Side-chain edits to a minibinder for an Asp23/Gls24 family protein

We begin with a 79-residue minibinder that lies strand to strand against its target, an Asp23/Gls24 family envelope stress response protein from Chloroflexota. Every structure and binding effect here is predicted by computer, and none is measured.

The target: MRMPKASAIQPQHGSHPLGKIEVLPNAIHSIAVEAALACYGVLGIASPHLRNGQAVILTPEQRNQGVRIQIHNEQLTIDVYVALEYGLRISEIAHNIMSAIKFSVEKMLGTPVTQVNVNVQGLIHGPGLTEKK

The starting design: PTLEEIKARAAEIKEEAESGEEMIERALEFGGPDNVRFSFSQVDGGYFFYAFYYPPGVEDFDPAEADPELVLIEYEYSN

The two are predicted to dock like this:
Amino acid sequence: MRMPKASAIQPQHGSHPLGKIEVLPNAIHSIAVEAALACYGVLGIASPHLRNGQAVILTPEQRNQGVRIQIHNEQLTIDVYVALEYGLRISEIAHNIMSAIKFSVEKMLGTPVTQVNVNVQGLIHGPGLTEKK
Amino acid sequence: PTLEEIKARAAEIKEEAESGEEMIERALEFGGPDNVRFSFSQVDGGYFFYAFYYPPGVEDFDPAEADPELVLIEYEYSN
């Protein structure tokens, strides 16, 4: 399936910001995913839904499904679902994720992010993290 | 564990733990990594998180919509 050419998908409404709106939706999800994945201890973006009681790490093609963007009364809320490495300080990891997402999204959009939520769907054992007791 | 046991453990953790990391460690000791899920939030002026307990066999869960009566930890970092 070929992507449409840029000229075929650009709406023409003069000087109104409509084209700006059409560019932003995928950019917000992609920025949030990239920011989260760059943080230490993040194993992947997870589905908001478990499979057989276990976290599902999304493929690169599905990662936007693990980011929810909501705008209510001009307040922007971002939810991201992640799988984190077990045995690390997950509160510090989550704090870093939230700060990175807020910074990156605000920098790109010039719009304040009111709230960022990190939903930890799974803690997964890494090969070098869990010591035998 | 019953709902009453979960609430008792939550109170114990809140009273005894000295840091958010210790609260998380105690929640994981209680429920294990498979039965405890987390939601962390950053909002203007504050940070907070919840830990939720889920019995074995729960097939689907969204921490953003979880039952607040299953909370093991509620912690706020605000100034």

The binder's first strand pairs with the target through backbone hydrogen bonds, from F38, F40 and Q42 to the target's V120, V118 and V116. On one side, the binder's second helix meets the target around I90 and S91. On the other, binder loop residues E59 to P63 run past the target's H49, L50 and R68. Each step edits the best design so far, the incumbent.

We first change Y to F at position 47, in the binder's second strand. Following this edit, the complex is predicted to be about equally stable. The tyrosine hydrogen-bonds to the target's H95 and rests against it; phenylalanine loses the bond but touches both H95 and M98, perhaps an even trade. We keep Y47.

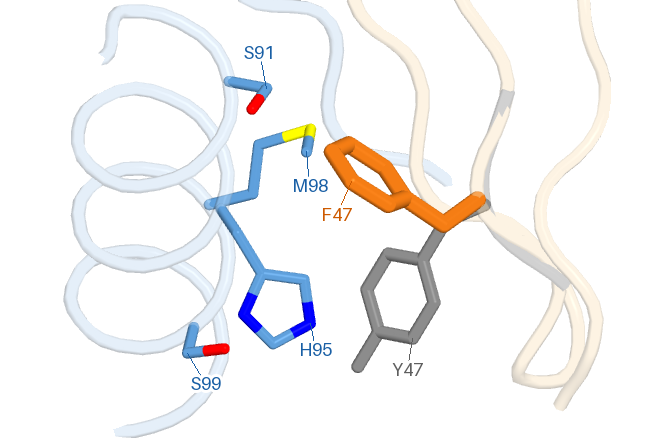
Y to F at position 47, with the old side chain gray, the new one orange, and target residues S91, H95, M98 and S99 blue. Throughout, dashed lines are the polar contacts of just the one model drawn; the text follows the consensus of the predictions, so the two can differ.

Next comes E to R at position 65, in the binder's loop. Versus the incumbent, this variant is expected to bind about equally well. Glutamate only grazes the target's R68, and arginine finds no lasting partner, so there is probably little attraction to lose. E65 stays.

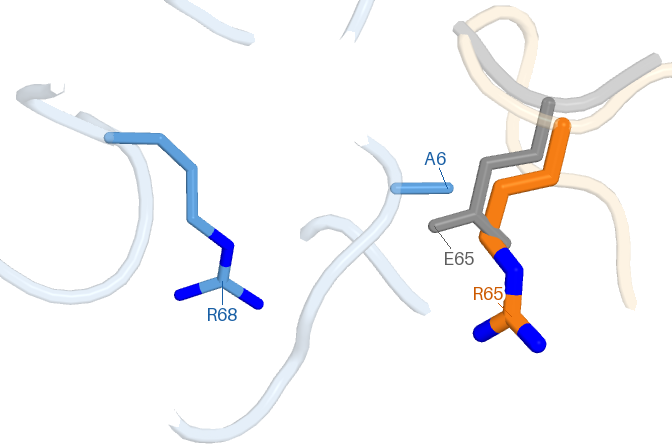
E to R at position 65, with target residues A6 and R68.

Under F to W at position 61, in the same loop, the modelled interface becomes stronger. Phenylalanine leans on the target's L50 and makes a backbone hydrogen bond to Q121, whereas tryptophan lies against both. The binder's E59 gains a backbone bond to target L50, though its D62 loses hold of target Y81. The broader ring may help by covering more surface. We carry W61 forward.

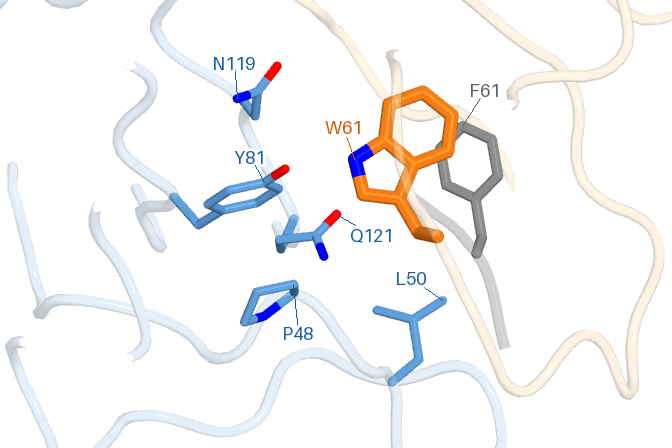
F to W at position 61, with target residues P48, L50, Y81, N119 and Q121.

Now we assess Y to K at loop position 54, and predicted binding is stronger than the incumbent's. Tyrosine has no persistent contact, but lysine settles against the target's L50, plausibly through the flexible hydrocarbon stretch beneath its charge. Elsewhere, binder D62 regains its hydrogen bond to target Y81, and binder Y47 gains one to the backbone of target S91. K54 joins the incumbent.

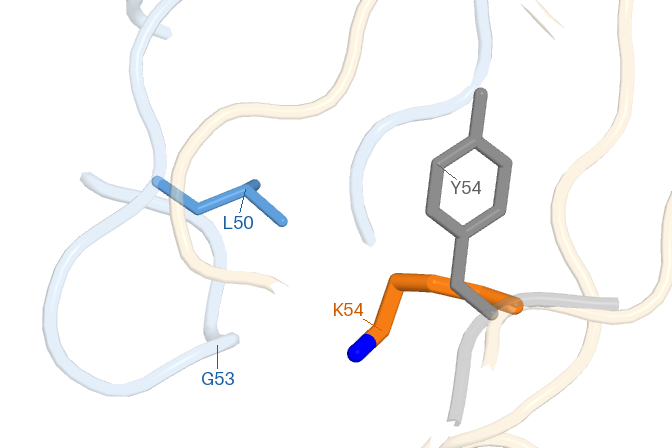
Y to K at position 54, with target residues L50 and G53.

Following G to V at position 20, in the binder's second helix, the computed stability of the complex is about the same. Valine reaches the target's S91, which glycine does not, but a small polar serine probably offers little greasy surface to bury. We keep the glycine.

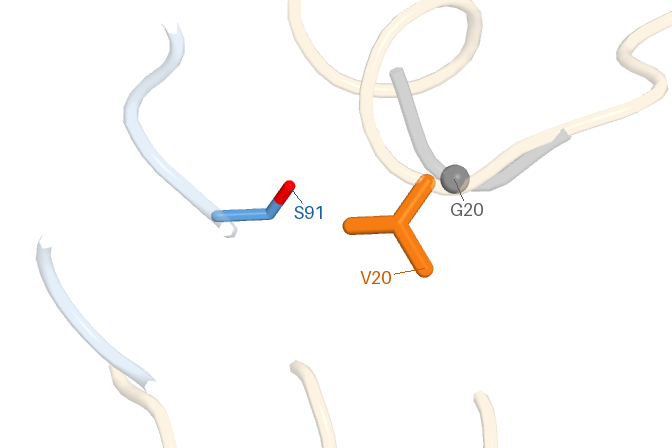
G to V at position 20, with target residue S91.

Against the incumbent, V to H at position 43, in the pairing strand, gives a binder predicted to be about as good. Both side chains rest on the target's Q115, and histidine's polar ring adds no hydrogen bond. Valine stays.

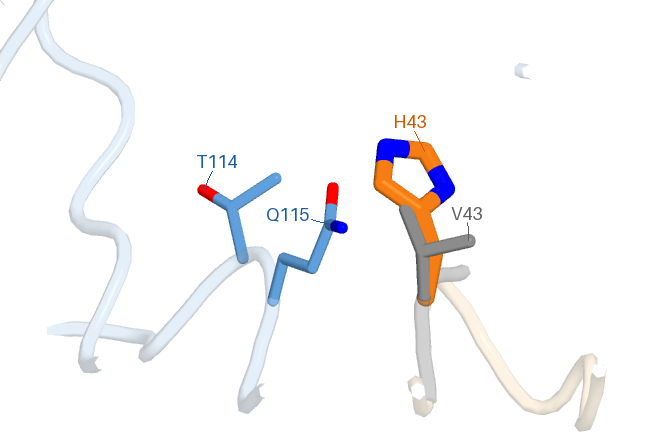
V to H at position 43, with target residues T114 and Q115.

Under Q to L at position 42, next door, the modelled interface becomes neither stronger nor weaker. Like glutamine, leucine touches the target's M98 and pairs with its V116. That pairing uses backbone atoms, which may be why the swap is tolerated. We retain Q42.

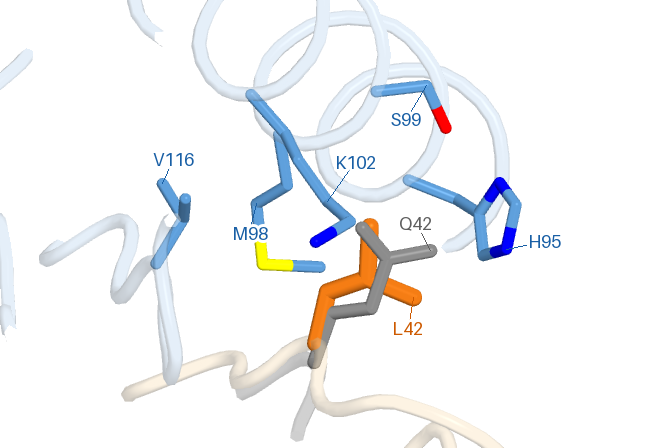
Q to L at position 42, with target residues H95, M98, S99, K102 and V116.

The next step is V to I at position 43, and predicted binding is on par with the incumbent's. Isoleucine keeps valine's strand-friendly branching and its contact with the target's Q115, while the extra carbon finds no new partner. The incumbent stands.

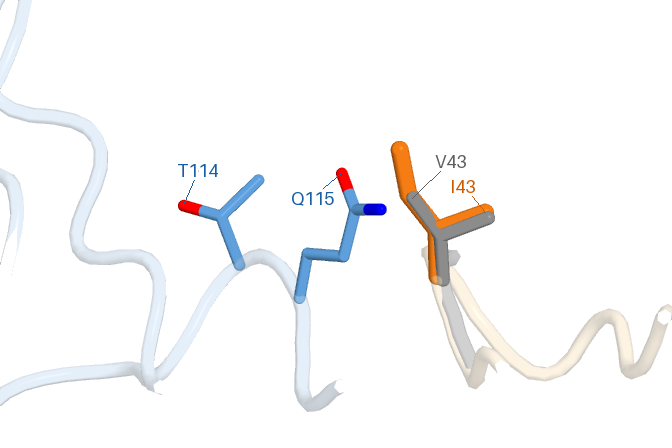
V to I at position 43, with target residues T114 and Q115.

Following D to T at position 62, back in the loop, the complex is predicted to be less stable. Aspartate forms a salt bridge with the target's R68 and a hydrogen bond with its Y81. Neutral threonine makes neither and merely brushes target P48, suggesting that this spot wants a carboxylate. We keep D62.

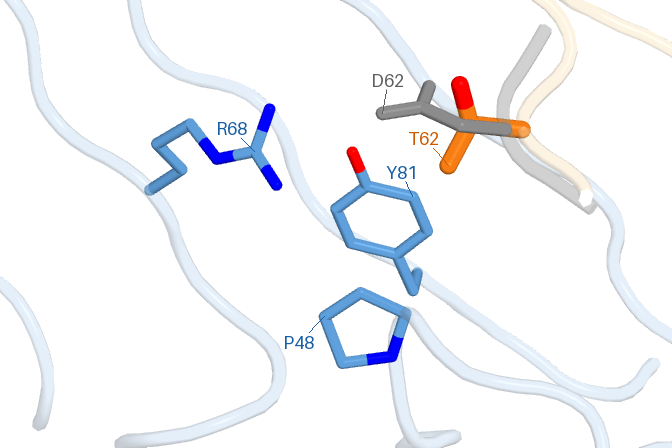
D to T at position 62, with target residues P48, R68 and Y81.

Versus the incumbent, E to V at loop position 59 is expected to give the weaker binder. Here glutamate only skims the target's loop from L50 to G53, and valine does much the same, missing N52. Such light contacts hardly explain the result; valine's branching may suit the loop's shape less well. E59 remains.

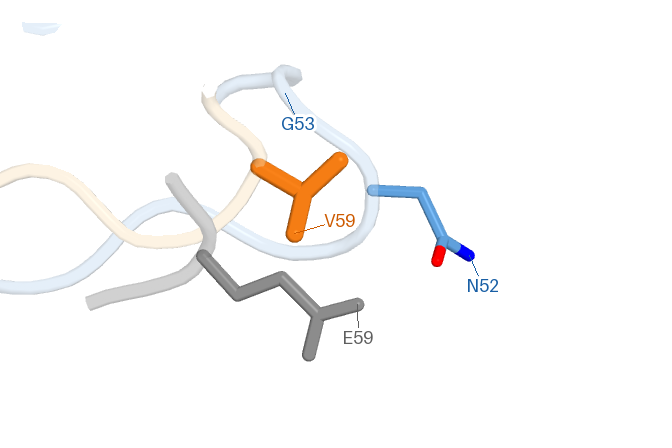
E to V at position 59, with target residues N52 and G53.

Under K to E at position 54, the modelled interface weakens. Glutamate gives up lysine's contact with the target's L50, and binder D62 loses its bond to target Y81, although binder W61 gains contacts with target P48 and Q121. Neutral tyrosine also lacks the L50 contact, so fit may matter as much as charge. Lysine stays.

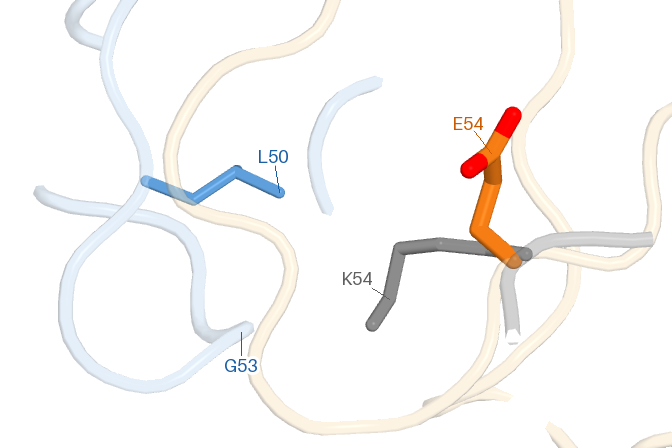
K to E at position 54, with target residues L50 and G53.

We turn to V to F at loop position 58, where predicted binding is weaker than the incumbent's. Valine lightly touches the target's L50 and G53, and phenylalanine only L50. The contacts leave the cause unclear, though a bulky ring could disturb the loop. We keep V58.

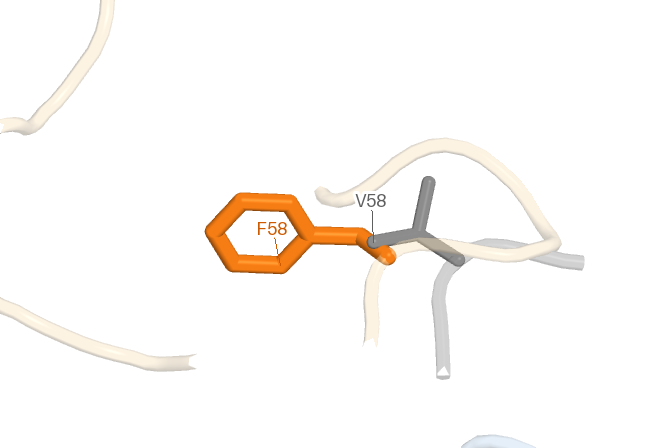
V to F at position 58, with no target residue near enough to draw.

Following W to F at position 61, the complex is predicted to be more stable. Phenylalanine keeps the backbone hydrogen bond that tryptophan now makes to the target's Q121, but loses the contact with L50. Meanwhile, binder K54 reaches target G53, binder D60 bonds to the backbone of target L50, and binder I24 meets target S91.

Notice that this reverses an edit we accepted earlier. The difference is that position 54 now holds lysine, so the preferred ring may depend on its neighbours in the loop. F61 goes forward with K54.

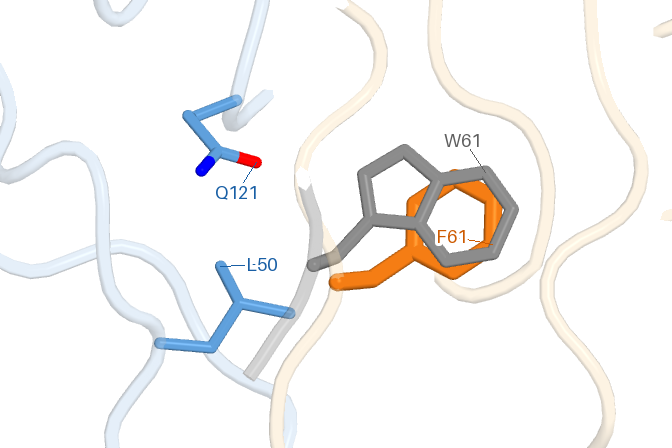
W to F at position 61, with target residues L50 and Q121.

Versus this incumbent, L to D at position 28, in the second helix, is predicted to give a far weaker binder. Leucine nestles against the target's L123, while aspartate scarcely reaches L123 or Y86. Binder P33 also loses target Y86, and binder K54 and E59 lose their contacts with target G53. A short, charged side chain probably cannot replace the hydrophobic contact, and the disturbance seems to spread. L28 stays.

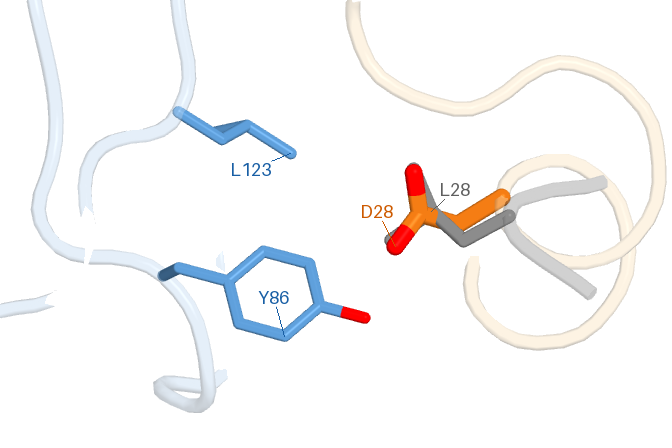
L to D at position 28, with target residues Y86 and L123.

Under G to L at position 31, further along that helix, the modelled interface is about as strong as before. Neither residue engages the target, so the added hydrophobic bulk apparently has nothing to work with. We keep G31.

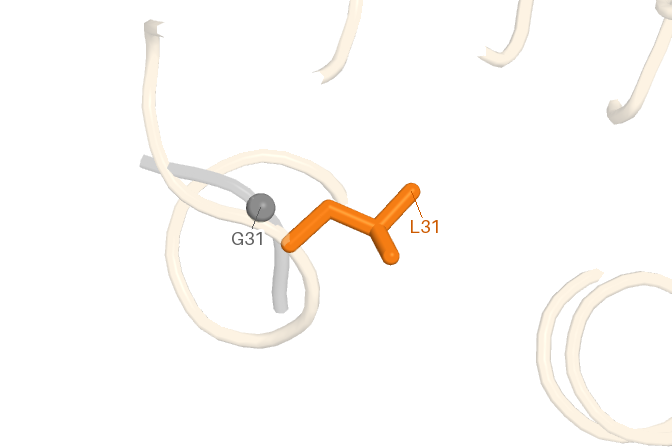
G to L at position 31, with no target residue near enough to draw.

Now consider E to N at position 21, in the same helix, whose predicted binding is on par with the incumbent's. Asparagine loses glutamate's contact with the target's R89 but preserves the hydrogen bond to S91, so a neutral polar group seems sufficient. E21 stays.

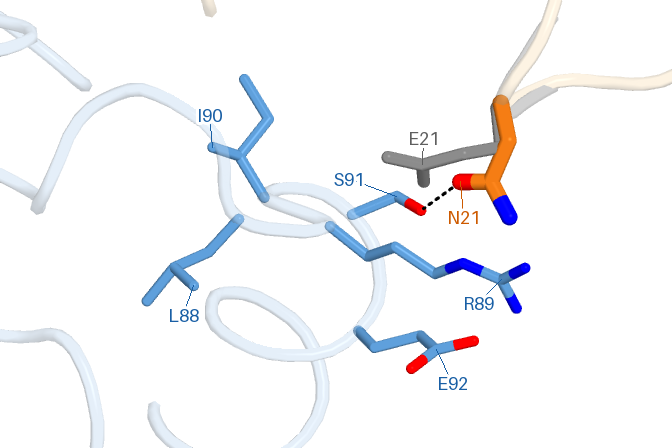
E to N at position 21, with target residues L88, R89, I90, S91 and E92.

The best design overall is this one: PTLEEIKARAAEIKEEAESGEEMIERALEFGGPDNVRFSFSQVDGGYFFYAFYKPPGVEDFDPAEADPELVLIEYEYSN

Because the edits at position 61 cancel, it differs from the start only by Y to K at position 54. It is predicted to bind far better than the start, and its interface is modelled with confidence.

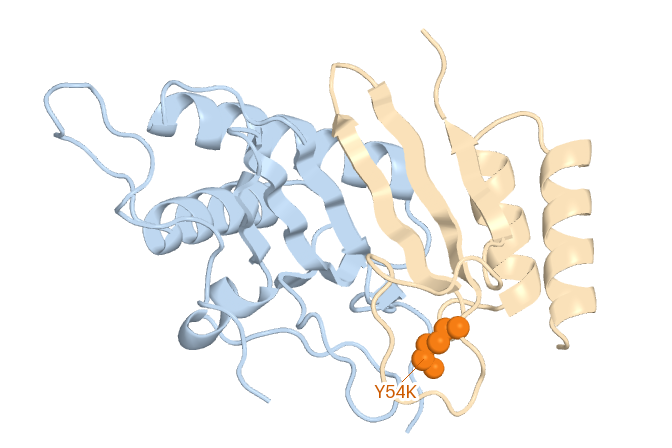
The whole final complex, with the target pale blue, the binder pale orange, and the changed side chain, K54, as orange spheres.

So what does this target want? The predictions favor a binder strand paired with the target's V116 to V120, with aromatic F38 and F40 covering the hydrophobic surface around target I90, V120 and M98. Those rings are never edited, so their case rests on contacts alone. The variants favor hydrophobic leucine at binder position 28 against target L123, a carboxylate at 62 for target R68 and Y81, and lysine at 54 against target L50 and G53, best accompanied by phenylalanine at 61.

Binder positions 20, 21, 31, 42, 43, 47 and 65 tolerate the edits tried, with no clear predicted gain. The predictions disfavor glutamate at 54, phenylalanine at 58, valine at 59, threonine at 62 and, above all, aspartate in place of the leucine at 28.